# Substitutions in a minibinder against bacterial hemagglutinin

The target is a bacterial hemagglutinin, represented by this sequence: MRYETNADGSVNYSVLNLGDGSGGTTRIGNVSAAVNDTDAVNYAQLKRSVEEANTYTDQKMGEMNSKIKGVENKMSGGIASAMAMAGLPQAYAPGANMTSIAGGTFNGESAVAIGVSMVSESGGWVYKLQGTSNSQGDYSAAIGAGFQW

The starting minibinder has this sequence: SERAERIVANLEAQYRRLARQERAIMRRQMERNGASEAELEKMERMFDRLDRIFQKILAILYELLN

Backbone model:
């Protein structure tokens, strides 16, 4: 084990070589845990750091998977709400008003929808307002208007 | 206005009739299919939420008609 030598023959205290010149390598045993920033880290410290990083990663992946499942359920409830809205009939006759109700289901989630619709006295304009409640506990709403001739 | 109040009152009366009928039909169907008390309560809460959004719809409609 020697410090390397500079080109001028002086000792290079920046480079320590552990080999005997045959191309082999040396293991260093009994290395205390690093405390200062310039200390050598031992394998126990590295192993613990890797284990901690892996544990943190696994925990975050589990949290992500749970969130993805929750989003899937919420989205399925939203689709059920949209299907319920699509099933609502509307008023036809000039000056008529209608209250309507419909249901929908998607992927294990369900919804009920309610609508009010109105046709202008001339019969040209139709308006509707819609609302839903679903099995995820969510609300939704929609508004529409049309002109017919 | 009195016109807006009459329209809203009629729509509410029809909603109460339709919602009562639909809730009763759905409850009977669920009971026939062996639904648990917890499943029946979940259905009742869904209709309770529907009542609340319907009231918001009527409030919006009242403002639009005035």
């Amino acid at each position: 084990m020697r410090y390397e030598t500079n080109a001028d023959g002086s000792v290079n205290y920046s480079v320590l070589n552990l080999g005997d010149g045959s191309g082999g390598t040396t293991r260093i045993g009994n290395v205390s845990a690093a405390v200062n920033d310039t200390d050598a880290v031992n394998y126990a410290q590295l192993k613990r750091s890797v284990e901690e990083a892996n544990t943190y990663t696994d925990q975050k992946m589990g949290e992500m998977n749970s969130k993805i499942k929750g989003v899937e359920n919420k989205m399925s409830g939203g689709i059920a709400s949209a299907m319920a809205m699509a099933g609502l009939p509307q008023a036809y006759a000039p000056g008529a008003n209608m209250t309507s109700i419909a249901g929908g289901t998607f992927n294990g989630e369900s919804a009920v929808a309610i609508g009010v619709s109105m046709v202008s006295e001339s019969g040209g304009w139709v308006y509707k307002l819609q609302g839903t409640s679903n099995s995820q506990g969510d609300y939704s709403a929609a508004i529409g208007a049309g002109f017919q001739w | 206005s009195e016109r807006a109040e009459r329209i809203v009152a009629n729509l509410e009366a029809q909603y109460r009739r339709l919602a009562r009928q639909e809730r009763a039909i759905m409850r009977r169907q669920m009971e026939r299919n062996g639904a648990s008390e917890a499943e029946l309560e979940k259905m009742e809460r869904m209709f309770d939420r529907l009542d609340r959004i319907f009231q918001k719809i009527l409030a919006i409609l009242y403002e639009l008609l005035n």

Nothing here is measured in a laboratory: structures and outcomes alike are computer predictions.

## Variant 1: F54A

In essence, F54A boosts predicted binding relative to the starting design. Phe54, in the binder's second helix, rests against target residues Thr99, Ile114 and Val116, whereas alanine reaches only Ile114. Since the design improves while giving up contacts, the ring may be too bulky for the helix to settle comfortably against the target's strands. F54A is carried forward.

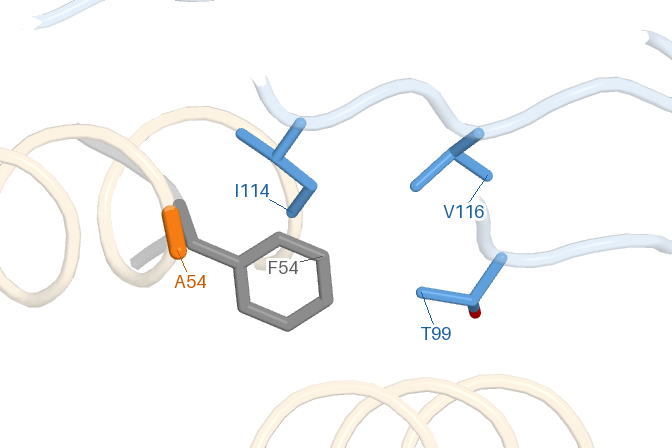
F54A, with the old side chain in gray, the new one in orange, and target residues Thr99, Ile114 and Val116 in blue. Each close-up shows one of several predicted models, with close polar atoms joined by dashes; only those that persist from model to model count as bonds in the text.

## Variant 2: E22D

The modeled complex suggests that E22D greatly loosens binding compared with the best design so far. Glu22, in the binder's first helix, lies against target Ile101. Aspartate keeps the charge but is a methylene shorter, leaving less nonpolar surface to offer an isoleucine. That explanation is tentative, because the variant cannot be placed reliably on the target. Glu22 stays.

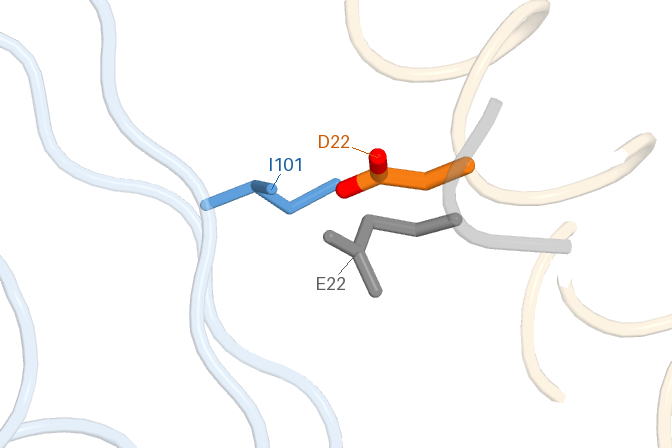
E22D beside target Ile101.

## Variant 3: K56V

K56V merits attention because it improves predicted binding. Neither lysine nor valine at this position in the binder's second helix makes a persistent contact with the target, so the contacts do not explain the gain. K56V joins F54A in the best design so far.

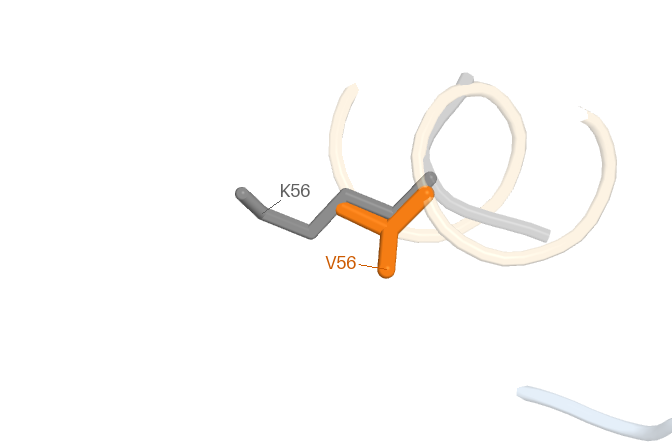
K56V, with no target residue near enough to be drawn.

## Variant 4: A54W

Set against the best design so far, A54W is predicted to bind worse. Tryptophan extends beyond alanine's contact with target Ile114 to reach Thr99 and Val116, as phenylalanine does. Elsewhere, binder Leu11 gains contact with target Val116 but loses its backbone hydrogen bond to Thr99, while binder Ile7 and Ile57 part from target Met118 and Gln130, respectively. A large ring here seems to make its own contacts at the expense of others. Ala54 is retained.

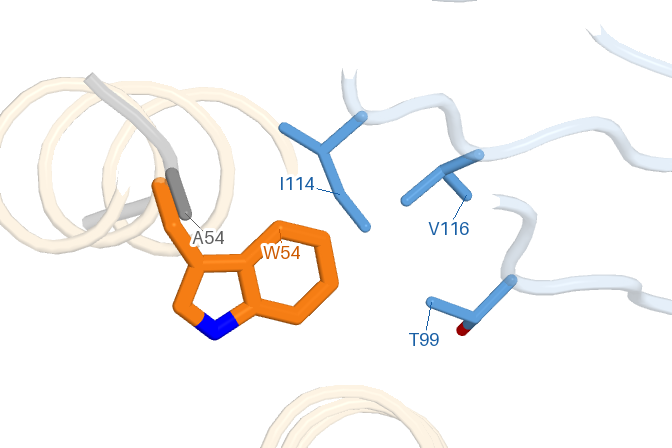
A54W with target Thr99, Ile114 and Val116.

## Variant 5: L61V

Within the binder, L61V increases the expected affinity for the target. Leu61, late in the second helix, touches target Met118 and Leu129; valine keeps Met118 and exchanges Leu129 for Val116.

The surrounding contacts shift too. Binder Leu11 and Ile57 gain target Val116, binder Ile60 takes over target Leu129 from Ile57, and binder Ile7 and Leu65 lose target Met118. The benefit may come from regrouping nonpolar side chains around target Val116. L61V is carried forward with F54A and K56V.

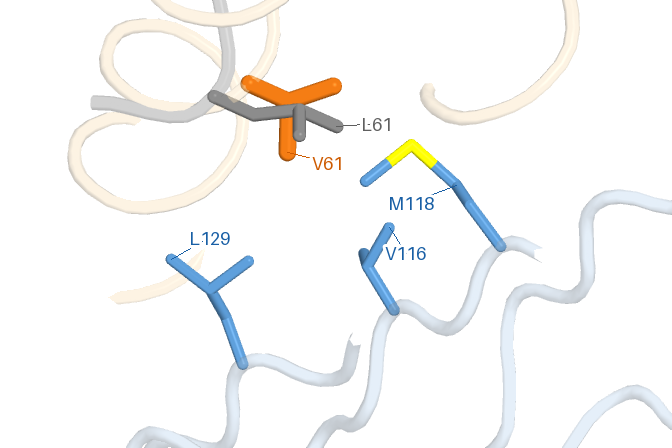
L61V with target Val116, Met118 and Leu129.

## Variant 6: R49L

The net effect of R49L is a large reduction in predicted binding. Arg49, in the binder's second helix, forms hydrogen bonds with target Ser133 and the backbone of Asn134, and lies against Gly137 and Tyr139. Leucine touches Ser133 and Tyr139, but its side chain cannot donate a hydrogen bond. Losing these polar links is the likely cost, and a new contact between binder Ile53 and target Thr132 does not make up for it. Arg49 stays.

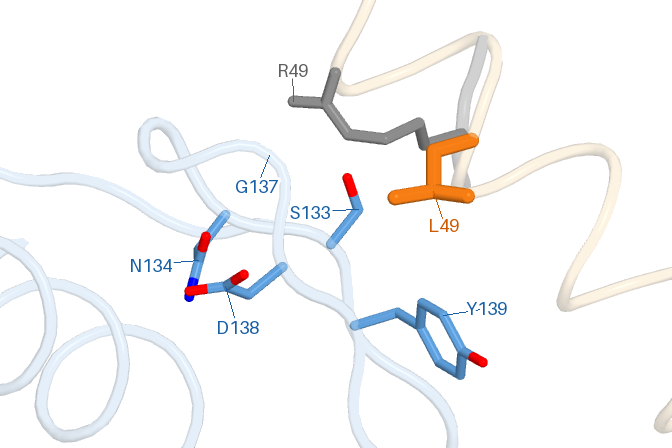
R49L with target Ser133, Asn134, Gly137, Asp138 and Tyr139.

## Variant 7: V61M

The modeled complex suggests that V61M binds about as well as the best design so far. Methionine keeps valine's contacts with target Val116 and Met118 and adds Leu129. Binder Ile57 gains target Leu129 and Gly131, and binder Leu65 regains target Met118, while binder Leu11 loses target Val116.

Small size alone therefore cannot explain valine's advantage over leucine. Valine and methionine both reach target Val116 from this position and leucine does not, which may be the relevant difference. Val61 is retained.

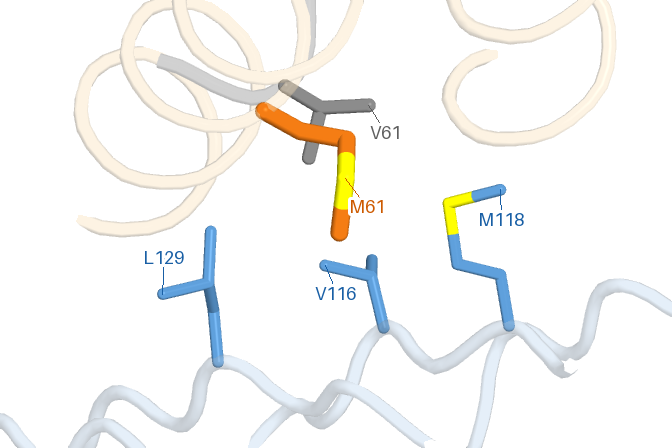
V61M with target Val116, Met118 and Leu129.

## Variant 8: F47Y

F47Y is instructive because it hardly moves predicted binding. Either ring, projecting from the binder's second helix, rests on target Val112. Tyrosine's hydroxyl finds no new partner on the target and apparently causes no obstruction. The design keeps Phe47.

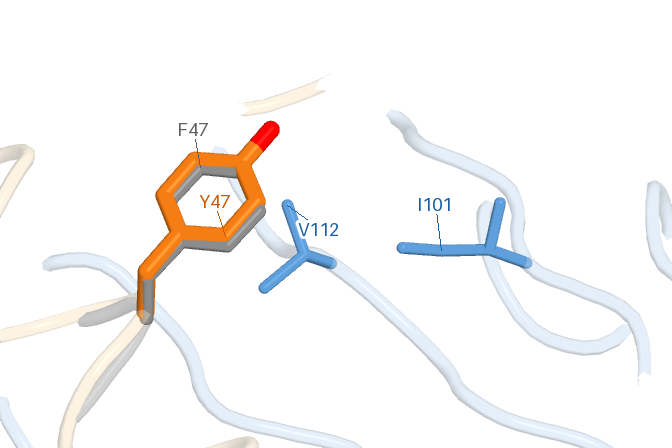
F47Y with target Ile101 and Val112.

## Variant 9: R52A

Compared with the best design so far, R52A is roughly equivalent in predicted binding. Arg52, in the binder's second helix, forms a hydrogen bond with target Tyr139 in the starting design, but by this stage it only grazes that residue, as does alanine. There is apparently little left to lose by shortening it, in contrast to the well-engaged binder Arg49. The substitution is not adopted.

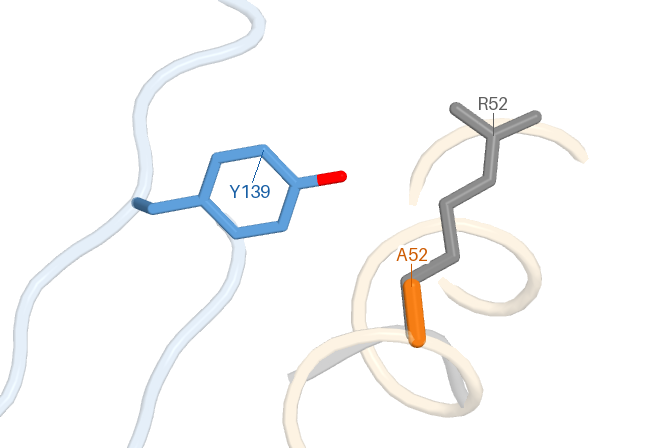
R52A beside target Tyr139.

## Variant 10: I53V

Within the binder's second helix, I53V does not appreciably alter the computed affinity. Valine is a carbon smaller than isoleucine but still sits against target Gly131 and Tyr139. Binder Leu50 and Ile57 gain target Ser133 and Leu129, respectively, while binder Ala54 loses target Ile114. Either branched side chain seems sufficient to cover the surface left open by the target's glycine. Ile53 stays.

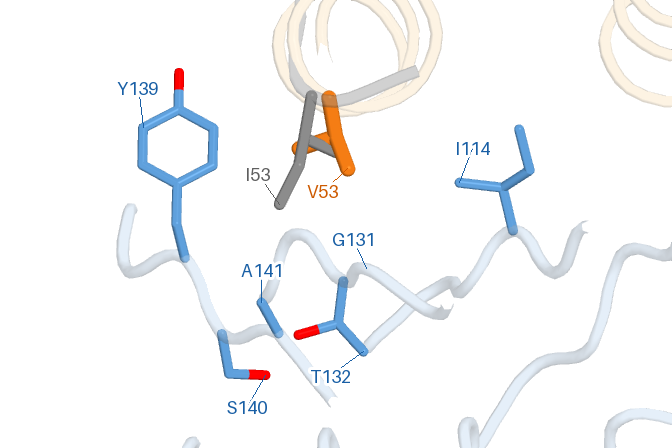
I53V amid target residues including Ile114, Gly131, Thr132 and Tyr139.

## Variant 11: A54M

What A54M does is reduce predicted binding. Methionine keeps alanine's contact with target Ile114 and adds Val116, while binder Val61 loses its own contact with that valine. Binder Ile53 and Ile57 gain target Thr132 and Leu129, respectively. Phenylalanine, tryptophan and now the flexible methionine all fare worse than alanine, which points to limited room at this site. Ala54 is retained.

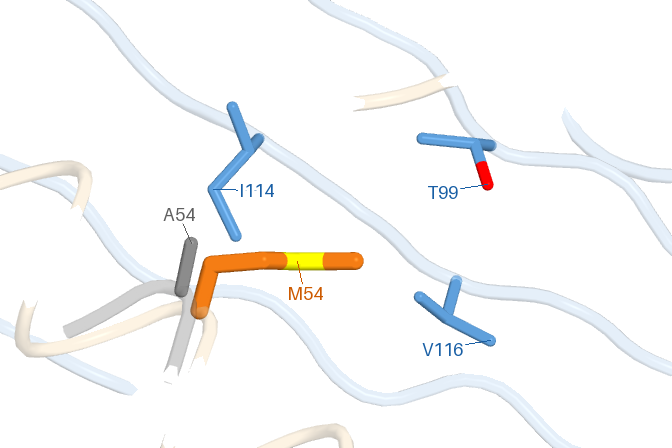
A54M with target Thr99, Ile114 and Val116.

## Variant 12: M26N

Judging from the modeled complex, M26N leaves binding about level with the best design so far. Met26, in the binder's first helix, only brushes target Val112, and asparagine has no lasting contact. Tolerance of this change from nonpolar to polar suggests a position at the margin of the interface. The design keeps Met26.

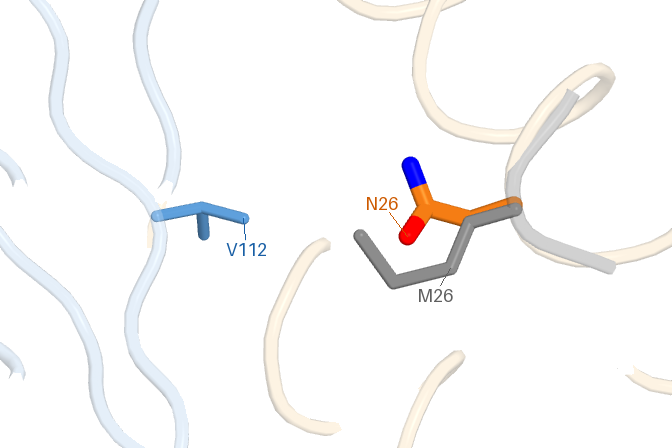
M26N near target Val112.

## Variant 13: I53G

I53G merits attention because it severely impairs predicted binding. Binder Ile53 covers target Gly131 and Tyr139, whereas glycine scarcely reaches Tyr139. Binder Ala54 also loses target Ile114, but that happens without penalty in I53V. The likelier cause is a gap where neither partner now supplies a side chain, perhaps compounded by glycine's tendency to destabilize helices. Ile53 stays.

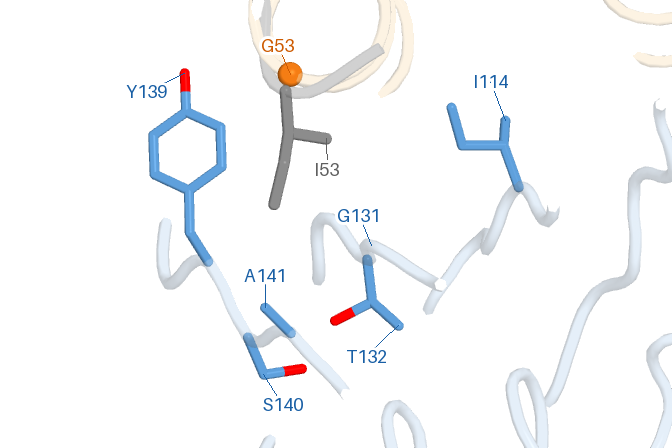
I53G amid target residues including Ile114, Gly131, Thr132 and Tyr139.

## Variant 14: L11S

Against the best design so far, L11S comes out about equal in predicted binding. Leu11, in the binder's first helix, touches target Asn97 and Val116 and makes a backbone hydrogen bond to Thr99. Serine gives up the packing but still forms a hydrogen bond with Thr99.

Elsewhere, binder Ile57 gains target Leu129 and Gly131, binder Leu64 gains target Leu129, and binder Leu18 loses target Thr99. These gains and losses may roughly cancel. Leu11 is retained.

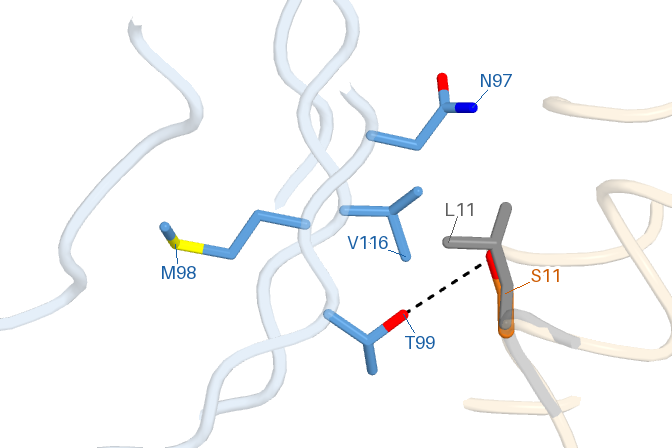
L11S with target Asn97, Met98, Thr99 and Val116.

## Variant 15: L18Q

Within the binder's first helix, L18Q decreases the expected affinity. Leu18 lies along the target strand at Thr99, Ser100 and Ile101. Glutamine keeps Ile101 and forms a hydrogen bond to the backbone of Thr99, but no longer meets Ser100. Binder Tyr15 gains target Thr99 and Ile101, while binder Glu22 loses that isoleucine. The new hydrogen bond probably fails to repay the lost packing and the cost of stripping water from an amide. Leu18 stays.

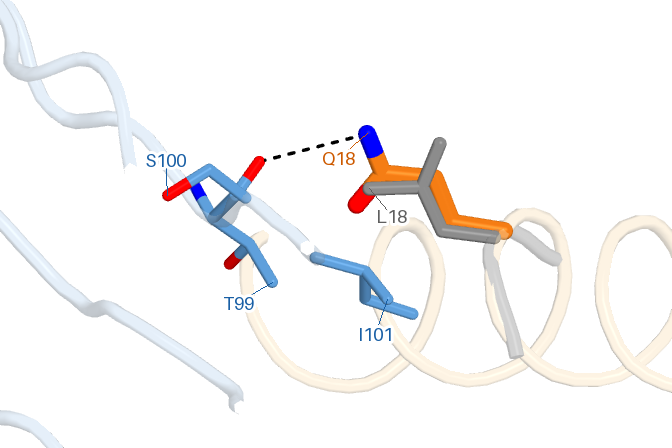
L18Q with target Thr99, Ser100 and Ile101.

## Variant 16: L18I

Put simply, L18I reduces predicted binding. Isoleucine meets target Thr99, Ser100 and Ile101 just as leucine does, and binder Tyr15 gains target Thr99, so the contacts alone do not account for the decline. Isoleucine branches closer to the backbone and may fit this strand less well. Together with L18Q, the result suggests that leucine's shape matters as well as its nonpolar character. Leu18 is again retained.

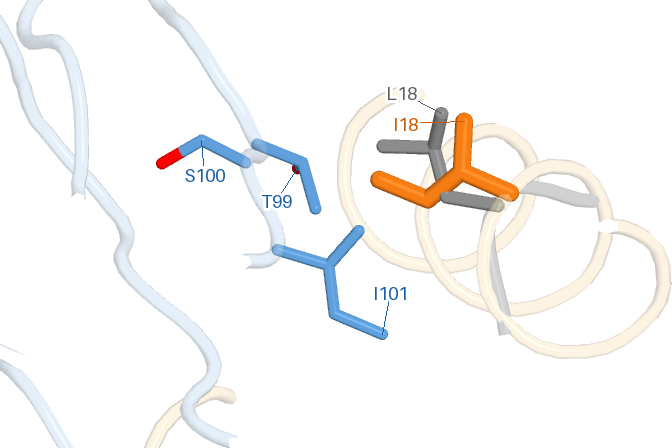
L18I with target Thr99, Ser100 and Ile101.

## Variant 17: L50S

The modeled complex suggests that L50S binds far more loosely than the best design so far. Leu50, in the binder's second helix, nestles among target Val112, Ala113, Ile114 and Thr132. Serine makes only glancing contact with Val112, Ile114 and Ser133. Binder Ile53 picks up target Ile114, Thr132 and Ser133, while binder Ala54 loses target Ile114. A small polar side chain probably leaves this largely hydrophobic patch poorly filled, despite its neighbor's added contacts. Leu50 stays.

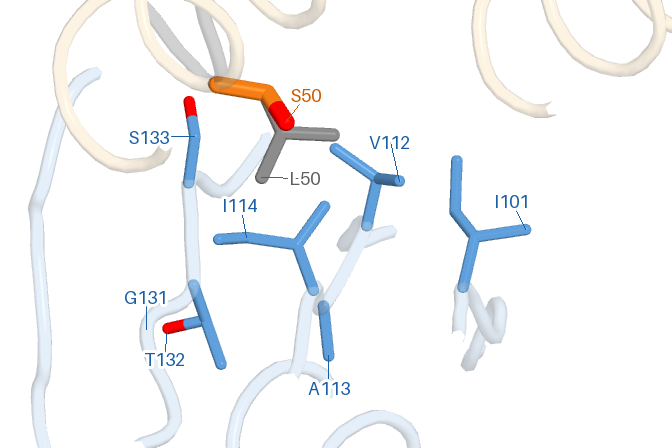
L50S amid target residues including Val112, Ala113, Ile114, Thr132 and Ser133.

## The design with F54A, K56V and L61V

The best design overall combines F54A, K56V and L61V. It is predicted to bind far better than the starting design, and its interface is modeled with confidence.

Its sequence is: SERAERIVANLEAQYRRLARQERAIMRRQMERNGASEAELEKMERMFDRLDRIAQVILAIVYELLN

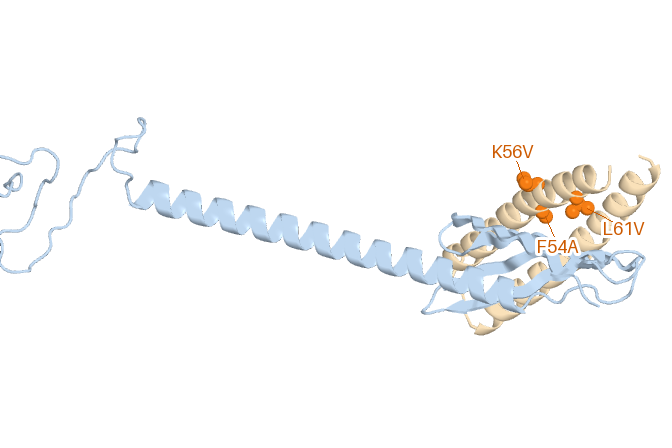
The whole complex, with the target in pale blue, the binder in pale orange, and the side chains from F54A, K56V and L61V as orange spheres.

## What this target wants from a binder

The predictions favor helices that lay well-fitted nonpolar side chains across the target's strands, with a polar anchor alongside. On the binder's second helix, that anchor is Arg49, hydrogen bonded to target Ser133 and the Asn134 backbone. Binder position 50 favors leucine over the target patch around Val112 and Ile114, and position 53 accepts isoleucine or valine against target Gly131 and Tyr139. On the first helix, the favored residues are Leu18, along target Thr99 to Ile101, and Glu22, beside target Ile101, although the structural reason for the latter is uncertain.

Binder position 54 does best with alanine, and position 61 with valine or methionine reaching target Val116 and Met118. Valine is preferred to lysine at binder position 56, for reasons the contacts do not reveal. The binder also tolerates L11S, M26N, F47Y and R52A individually.

The predictions argue against bulk at binder position 54, glycine at 53, serine at 50, leucine at 49, aspartate at 22, and glutamine or isoleucine at 18. They also caution against judging a side chain by its reach: at position 54, the residue that touches the least of the target gives the best predicted binding.